Scientist: The target is a chagasin domain protein from Phnomibacter, in the I42 family of proteinase inhibitors: MRITLHIGESKTILLQKEAVGGYNWQLQNPDEESLQISTSILPAKSKVIGAGAVLEVKITATKKGTFLLLATYCRSWEKQAAKVQQYEVVVL

The starting nanobody, numbered sequentially along its chain, is: QVQLVESGGGLVQAGGSLRLSCAASGSISRFEILGWYRQAPGKQRELVAAIVNGDLLAYADSVKGRFTLSRDNAKNTVYLQMNSLKPEDTAVYYCNVRGRRSYWGQGTQVTVSS

Predicted structure:
Amino acid sequence: MRITLHIGESKTILLQKEAVGGYNWQLQNPDEESLQISTSILPAKSKVIGAGAVLEVKITATKKGTFLLLATYCRSWEKQAAKVQQYEVVVL
Amino acid sequence: QVQLVESGGGLVQAGGSLRLSCAASGSISRFEILGWYRQAPGKQRELVAAIVNGDLLAYADSVKGRFTLSRDNAKNTVYLQMNSLKPEDTAVYYCNVRGRRSYWGQGTQVTVSS
């Protein structure tokens, strides 16, 4: 997935998180001098028991370039990620 | 500054195997991410495999079960064993290490003929 930003702009991406099973998303910042990444968990808006949560990932661009952001979905004891997402962040 | 030199690419028939090596000019043990990306002509560079935070393996779905990522910290080298190669694996393969900054090698060509 490609995200295009100008310096100083932000983009929010949403990652679905299962409510059970111990899985969590982790974000790997490719360049901490060029991208600022913050995360927060948005609570389920439904009364339905077992509804998942959404991880909100805010990406803020501070330097021009092309960066490959990696997100891994795993349990803390596992040695291989169950899901992997890549985002190409292009900063103009 | 870290320099990365890829090797082991080449031409191979479908079903064949190749092993890529990435030699680093310094210690690889301090990097949070070690891995391989690939880029086919006219396509975006995509993740192939990575070791994250020292021991978490991440593979693209297209290579799971066929490719194996490993490393040798004593030799400052990262390896990609590629088995059961397919024509769609044809690309330039780039070594990548990430700490505070991201470093890339020059790439090595892998061509898989049918």
């Amino acid at each position: 997935m490609r995200i295009t930003l100008h310096i100083g702009e932000s983009k929010t991406i949403l990652l679905q998180k299962e409510a059970v099973g111990g899985y969590n998303w982790q974000l790997q910042n490719p360049d901490e001098e060029s991208l600022q990444i913050s995360t927060s968990i948005l609570p389920a808006k439904s009364k339905v028991i077992g509804a998942g949560a959404v991880l909100e990932v805010k990406i803020t661009a501070t330097k021009k370039g092309t960066f490959l952001l990696l997100a891994t979905y795993c349990r803390s004891w596992e040695k291989q990620a169950a899901k992997v997402q890549q985002y190409e962040v292009v900063v103009l | 500054q870290v320099q990365l030199v890829e090797s082991g690419g080449g031409l191979v028939q479908a079903g064949g195997s190749l092993r890529l090596s990435c030699a680093a000019s310094g210690s690889i043990s301090r990097f949070e991410i070690l891995g391989w990306y690939r880029q086919a002509p006219g396509k975006q560079r995509e993740l192939v495999a990575a070791i994250v935070n020292g021991d978490l393996l991440a593979y693209a779905d297209s290579v799971k079960g066929r490719f194996t990522l490993s490393r040798d910290n004593a030799k400052n080298t990262v390896y990609l064993q590629m088995n059961s190669l397919k024509p769609e694996d044809t690309a330039v393969y780039y070594c990548n290490v990430r700490g505070r900054r991201s470093y890339w090698g020059q790439g090595t060509q892998v061509t898989v003929s049918s």

How does it sit?

Colleague: All structures and outcomes here are predicted, not measured. The binder's framework lies against target strand residues Leu68, Val84 and Gln86. CDR2 reaches target Gln28, Thr72, Cys74 and the Lys79 to Ala81 loop, while CDR3 meets the loop around target Pro30. In CDR1, binder Glu32 sits near the target's own Glu32, pairing like charges.

Scientist: What comes of mutating alanine 58 to glycine in CDR2 and arginine 100 to proline in CDR3?

Colleague: That variant is expected to hurt. Position 58 only grazes the target either way, but proline lacks an amide hydrogen, and the backbone hydrogen bond from position 100 to target Glu32 disappears. Binder Arg98 also leaves target Pro30.

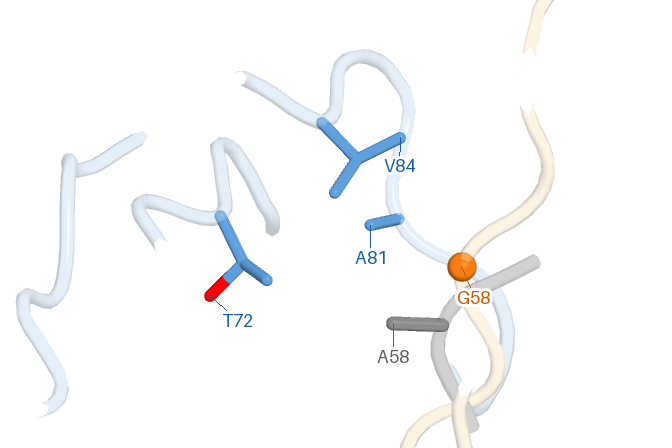
Alanine 58 to glycine near target Thr72, Ala81 and Val84, with the old side chain gray, the new orange and the target blue. Throughout, dashed lines are the polar contacts of just the one model drawn; the text goes by what most predictions agree on, which may be fewer bonds.

Scientist: And arginine 98 to asparagine with arginine 100 to lysine, both in CDR3?

Colleague: The modelled interaction gets stronger, making this the reference. Asn98 gives up a hydrogen bond to target Leu68 but stays against target Pro30. Lys100 pairs its backbone with target Glu33 as well as Glu32, and binder Gly99 bonds to that Glu32 too. Fuller backbone pairing may explain the gain.

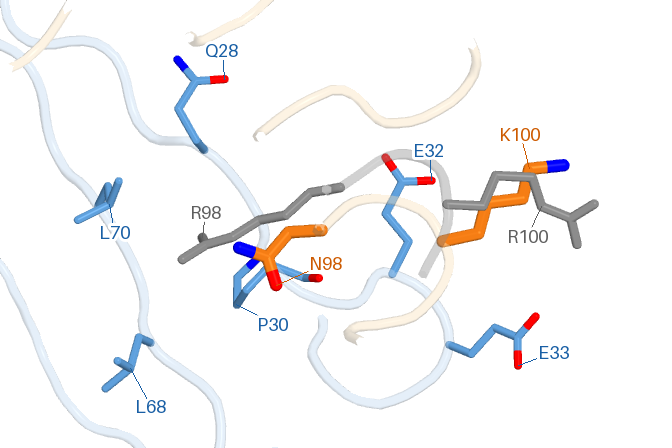
Arginine 98 to asparagine and arginine 100 to lysine, with target Pro30, Glu32, Glu33 and Leu68.

Scientist: Further along CDR3, serine 102 to threonine?

Colleague: The prediction is essentially unchanged, and the reference stays. Threonine keeps serine's packing and backbone hydrogen bond with target Asp31, adding a contact with target Phe67 to no evident benefit.

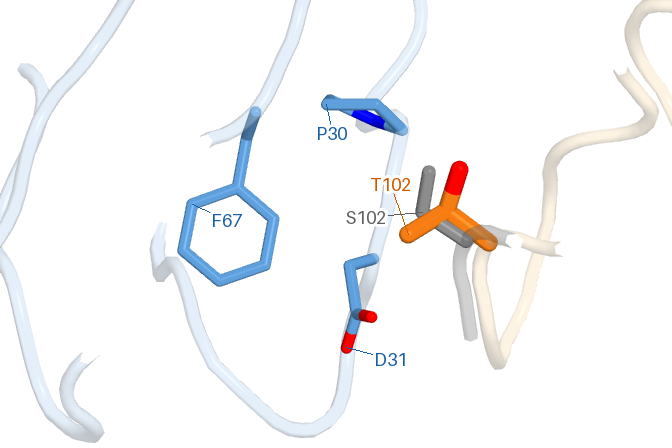
Serine 102 to threonine beside target Pro30, Asp31 and Phe67.

Scientist: What about lysine 100 to glycine with serine 102 to arginine?

Colleague: Together they are expected to hurt badly. Gly100 loses the backbone bonds to target Glu32 and Glu33, and Arg102 trades target Asp31 for Leu68. CDR3 appears to slip off the acidic loop.

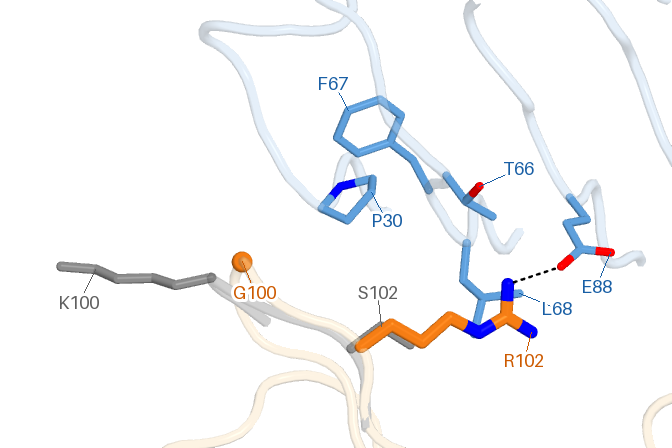
Lysine 100 to glycine and serine 102 to arginine near target Pro30, Phe67 and Leu68, with the old binder laid onto the new pose.

Scientist: Leucine 57 to methionine, tyrosine 59 to histidine and lysine 100 to tryptophan?

Colleague: The modelled interaction gets much weaker. Met57 preserves leucine's contacts, but the smaller His59 only brushes target Gln80, where tyrosine rested. Trp100 loses the bond to target Glu33, and binder Gly99 its bond to target Glu32. Either region could be responsible.

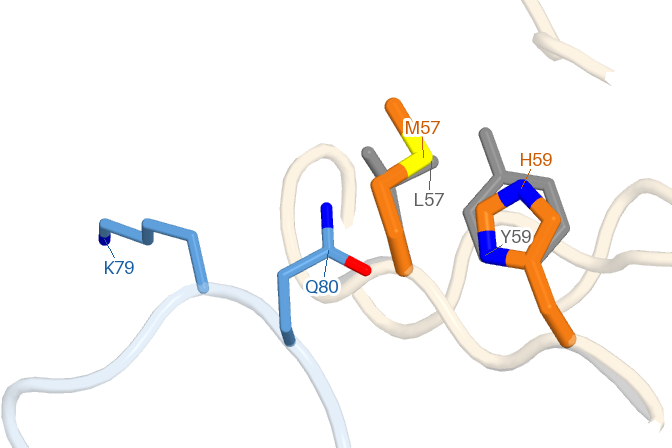
Leucine 57 to methionine and tyrosine 59 to histidine by target Lys79 and Gln80.

Scientist: Within CDR2, valine 52 to threonine and tyrosine 59 to aspartate?

Colleague: This pair is expected to hurt greatly, and no reliable binding arrangement emerges. Valine lay against target Gln28 and tyrosine against target Gln80. Making both more polar may spoil that packing, but there are no new contacts to judge by.

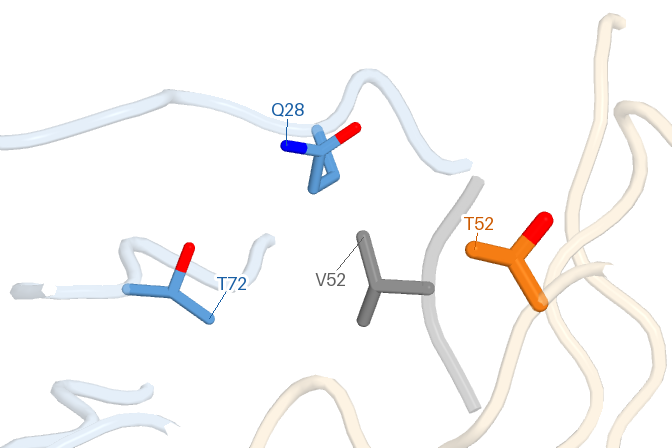
Valine 52 to threonine near target Gln28 and Thr72, with the variant laid onto the earlier pose.

Scientist: How does leucine 56 to tyrosine fare?

Colleague: It makes the modelled interaction far weaker. Leucine nestles among target Thr72, Cys74, Lys79, Gln80 and Ala81. Tyrosine reaches toward target Ser76 and Glu78, hydrogen bonding to the serine's backbone, but abandons Thr72, Gln80 and Ala81. The ring probably doesn't fit leucine's niche.

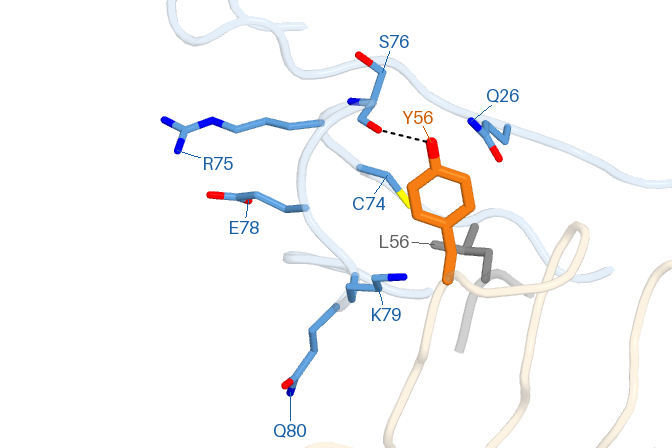
Leucine 56 to tyrosine among target Cys74, Ser76, Glu78, Lys79 and Gln80.

Scientist: And valine 52 to isoleucine?

Colleague: That is expected to help, and it becomes the reference. Both side chains lie against target Gln28, so no new partner explains it. Isoleucine's extra carbon may simply fill the space better.

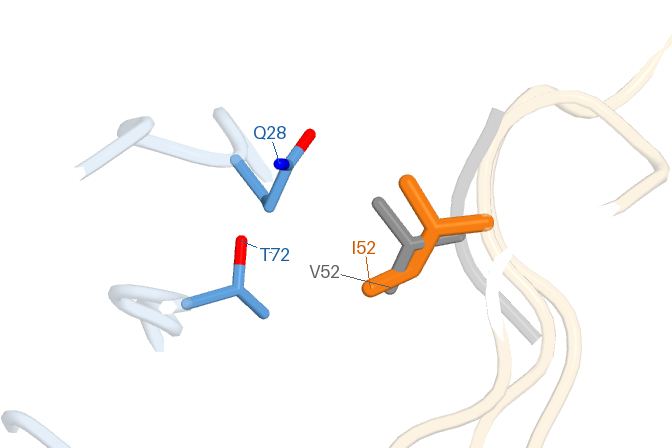
Valine 52 to isoleucine next to target Gln28 and Thr72.

Scientist: Leucine 56 to glutamine with lysine 100 to glycine?

Colleague: A large loss is predicted. Polar Gln56 bonds to the backbone of target Glu78 but, like tyrosine, gives up Thr72, Gln80 and Ala81. Gly100 keeps its bond to target Glu32 and loses Glu33, while binder Gly99 loses its pairing with target Pro30 and Glu32.

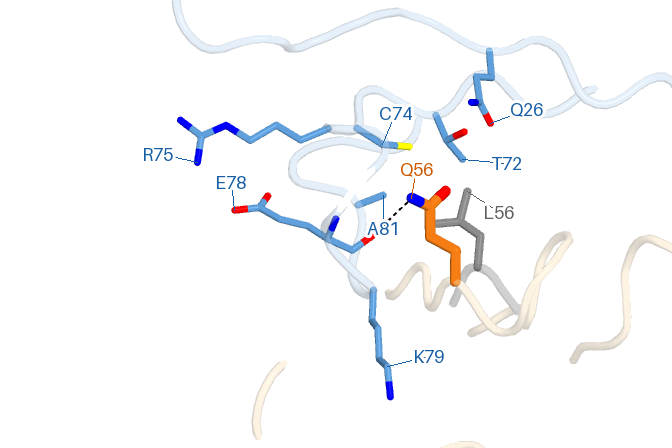
Leucine 56 to glutamine among target Thr72, Cys74, Glu78, Lys79 and Ala81.

Scientist: What happens with tyrosine 59 to valine and glycine 99 to tyrosine?

Colleague: The modelled interaction gets weaker. Val59 barely reaches target Gln80, and Tyr99 holds no lasting contact where glycine paired with target Pro30 and Glu32. Binder Arg101 and Ser102 pick up contacts on that loop, apparently without compensating.

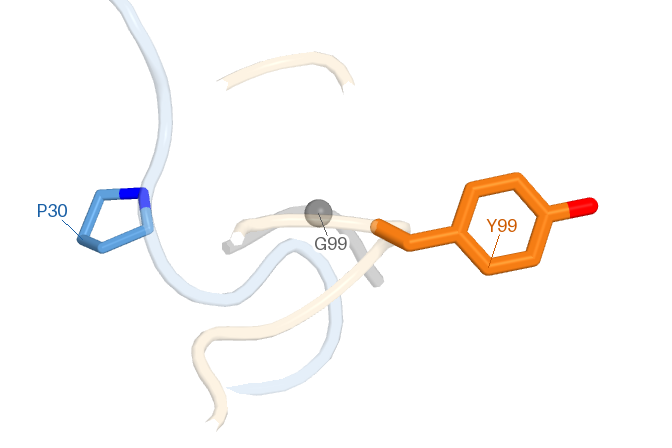
Glycine 99 to tyrosine near target Pro30.

Scientist: Glutamate 32 to histidine and isoleucine 33 to glycine in CDR1, plus lysine 100 to serine?

Colleague: These are expected to help, and all three enter the reference. His32 removes the like-charge pairing with target Glu32 and bonds to the backbone of target Asn29. Gly33 gives up isoleucine's contact with target Gln28. Ser100 keeps lysine's backbone bonds, so those need no positive charge. Less repulsion is a plausible reason, though no mutation is isolated.

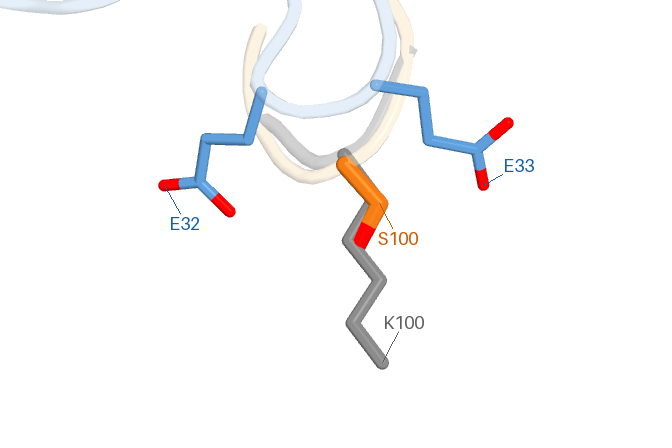
Lysine 100 to serine beside target Glu32 and Glu33.

Scientist: What does serine 102 to glutamate do?

Colleague: It is expected to hurt. The backbone bond to target Asp31 survives, but packing shifts from Asp31 to Pro30. A negative side chain may be unwelcome beside this acidic loop.

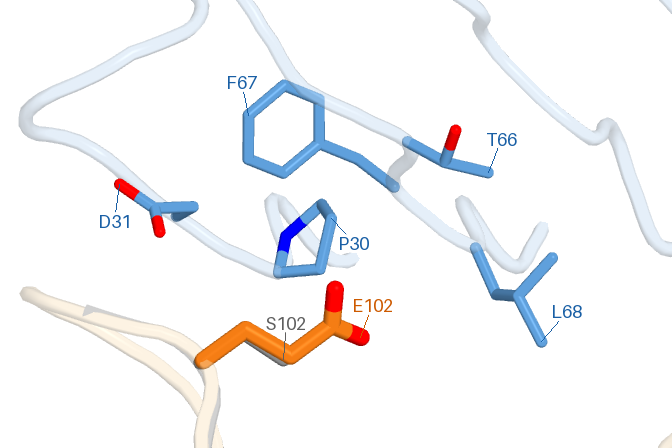
Serine 102 to glutamate near target Pro30, Asp31 and Phe67.

Scientist: Alanine 58 to glutamate with glycine 99 to aspartate?

Colleague: The modelled interaction gets much weaker, and the binder sits differently. Position 58 moves from target Val84 to Gln86, and Asp99 bonds to target Gln28 instead of Pro30 and Glu32. Crowding or added negative charge could drive the shift.

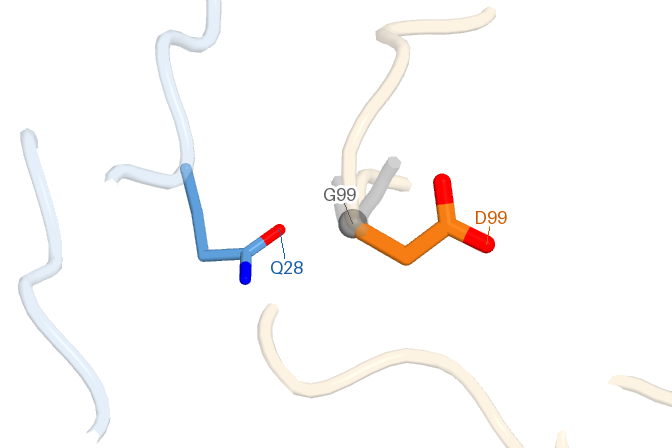
Glycine 99 to aspartate by target Gln28, with the old binder laid onto the new pose.

Scientist: Histidine 32 to phenylalanine, asparagine 53 to glutamine and serine 102 to glycine?

Colleague: That combination is expected to hurt severely. Phe32 lies against target Gln28, Asn29 and Pro30, but its ring cannot make histidine's hydrogen bond. Gln53 loses asparagine's faint CDR2 contacts, and Gly102 lets go of target Asp31. Packing on target Leu68 and Val84 also suffers.

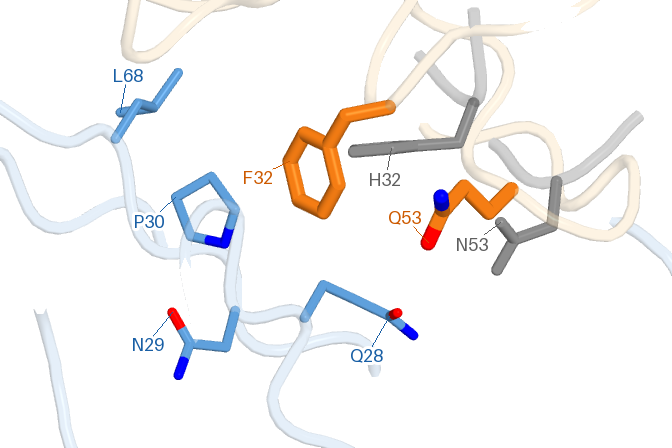
Histidine 32 to phenylalanine and asparagine 53 to glutamine near target Gln28, Asn29 and Pro30, with the old binder laid onto the new pose.

Scientist: Alanine 58 to proline, tyrosine 59 to threonine and serine 100 to proline?

Colleague: The modelled interaction gets far weaker, with no trustworthy placement of the binder. The original residues touch target Val84, Gln80 and the Glu32 and Glu33 backbone, respectively. Prolines could disrupt backbone pairing in both CDRs, but that is inference.

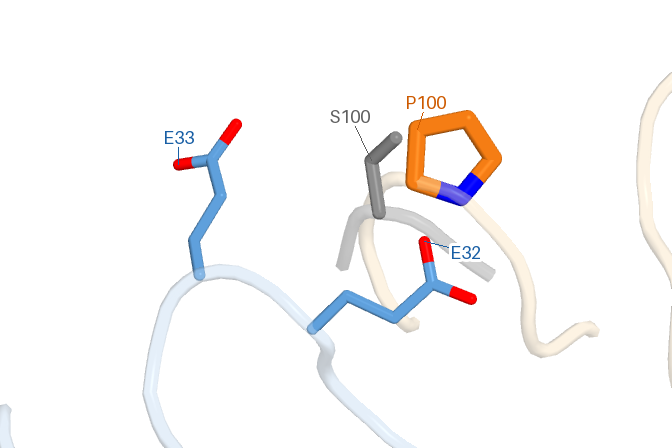
Serine 100 to proline by target Glu32 and Glu33, with the variant laid onto the earlier pose.

Scientist: And glycine 99 to asparagine?

Colleague: It is expected to hurt. Asn99 loses glycine's backbone bonds, binder Ser100 releases target Glu33, and binder Ser102 leaves target Asp31. As with tyrosine and aspartate, a side chain here seems to obstruct the pairing.

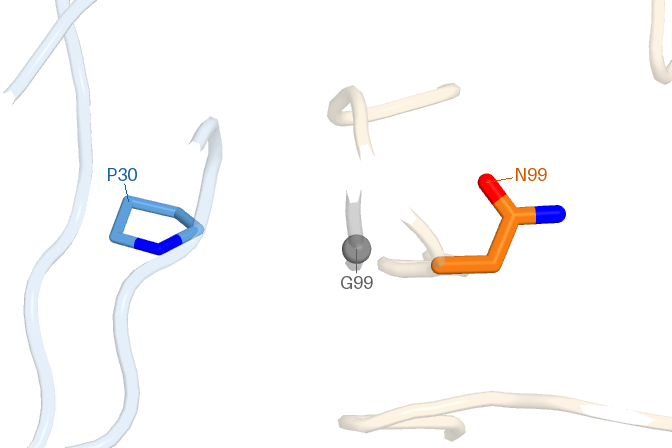
Glycine 99 to asparagine near target Pro30.

Scientist: Which design comes out best?

Colleague: The one that adds His32, Gly33, Ile52, Asn98 and Ser100 to the start. Its predicted binding is far stronger, with a confidently modelled interface: QVQLVESGGGLVQAGGSLRLSCAASGSISRFHGLGWYRQAPGKQRELVAAIINGDLLAYADSVKGRFTLSRDNAKNTVYLQMNSLKPEDTAVYYCNVNGSRSYWGQGTQVTVSS

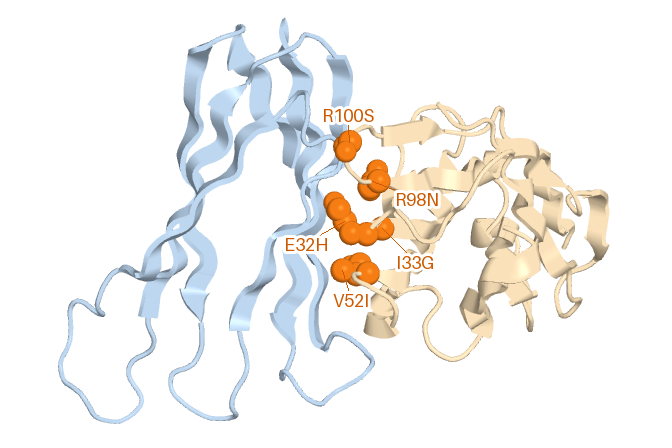
The final complex, with the target pale blue, the binder pale orange and side chains that differ from the start as orange spheres.

Scientist: So what does this target want?

Colleague: The predictions favor a CDR3 that pairs its backbone with target Pro30 through Glu33, using glycine at 99, serine or lysine at 100, and a small hydroxyl side chain at 102. In CDR2 they favor aliphatic packing, with Ile52 on target Gln28 and Leu56 by target Thr72 and Cys74, alongside Leu57's backbone bonds to target Lys79 and Ala81. Binder Tyr37, Arg45, Leu47 and Trp104 cover the target's strands, though they are never varied.

Binder His32 and Asn98 look useful, and Ala58 and Tyr59 worth keeping, but those positions change only alongside others. The predictions argue against acidic side chains near the acidic loop, larger residues at 99, proline or glycine at 100, and tyrosine or glutamine at 56.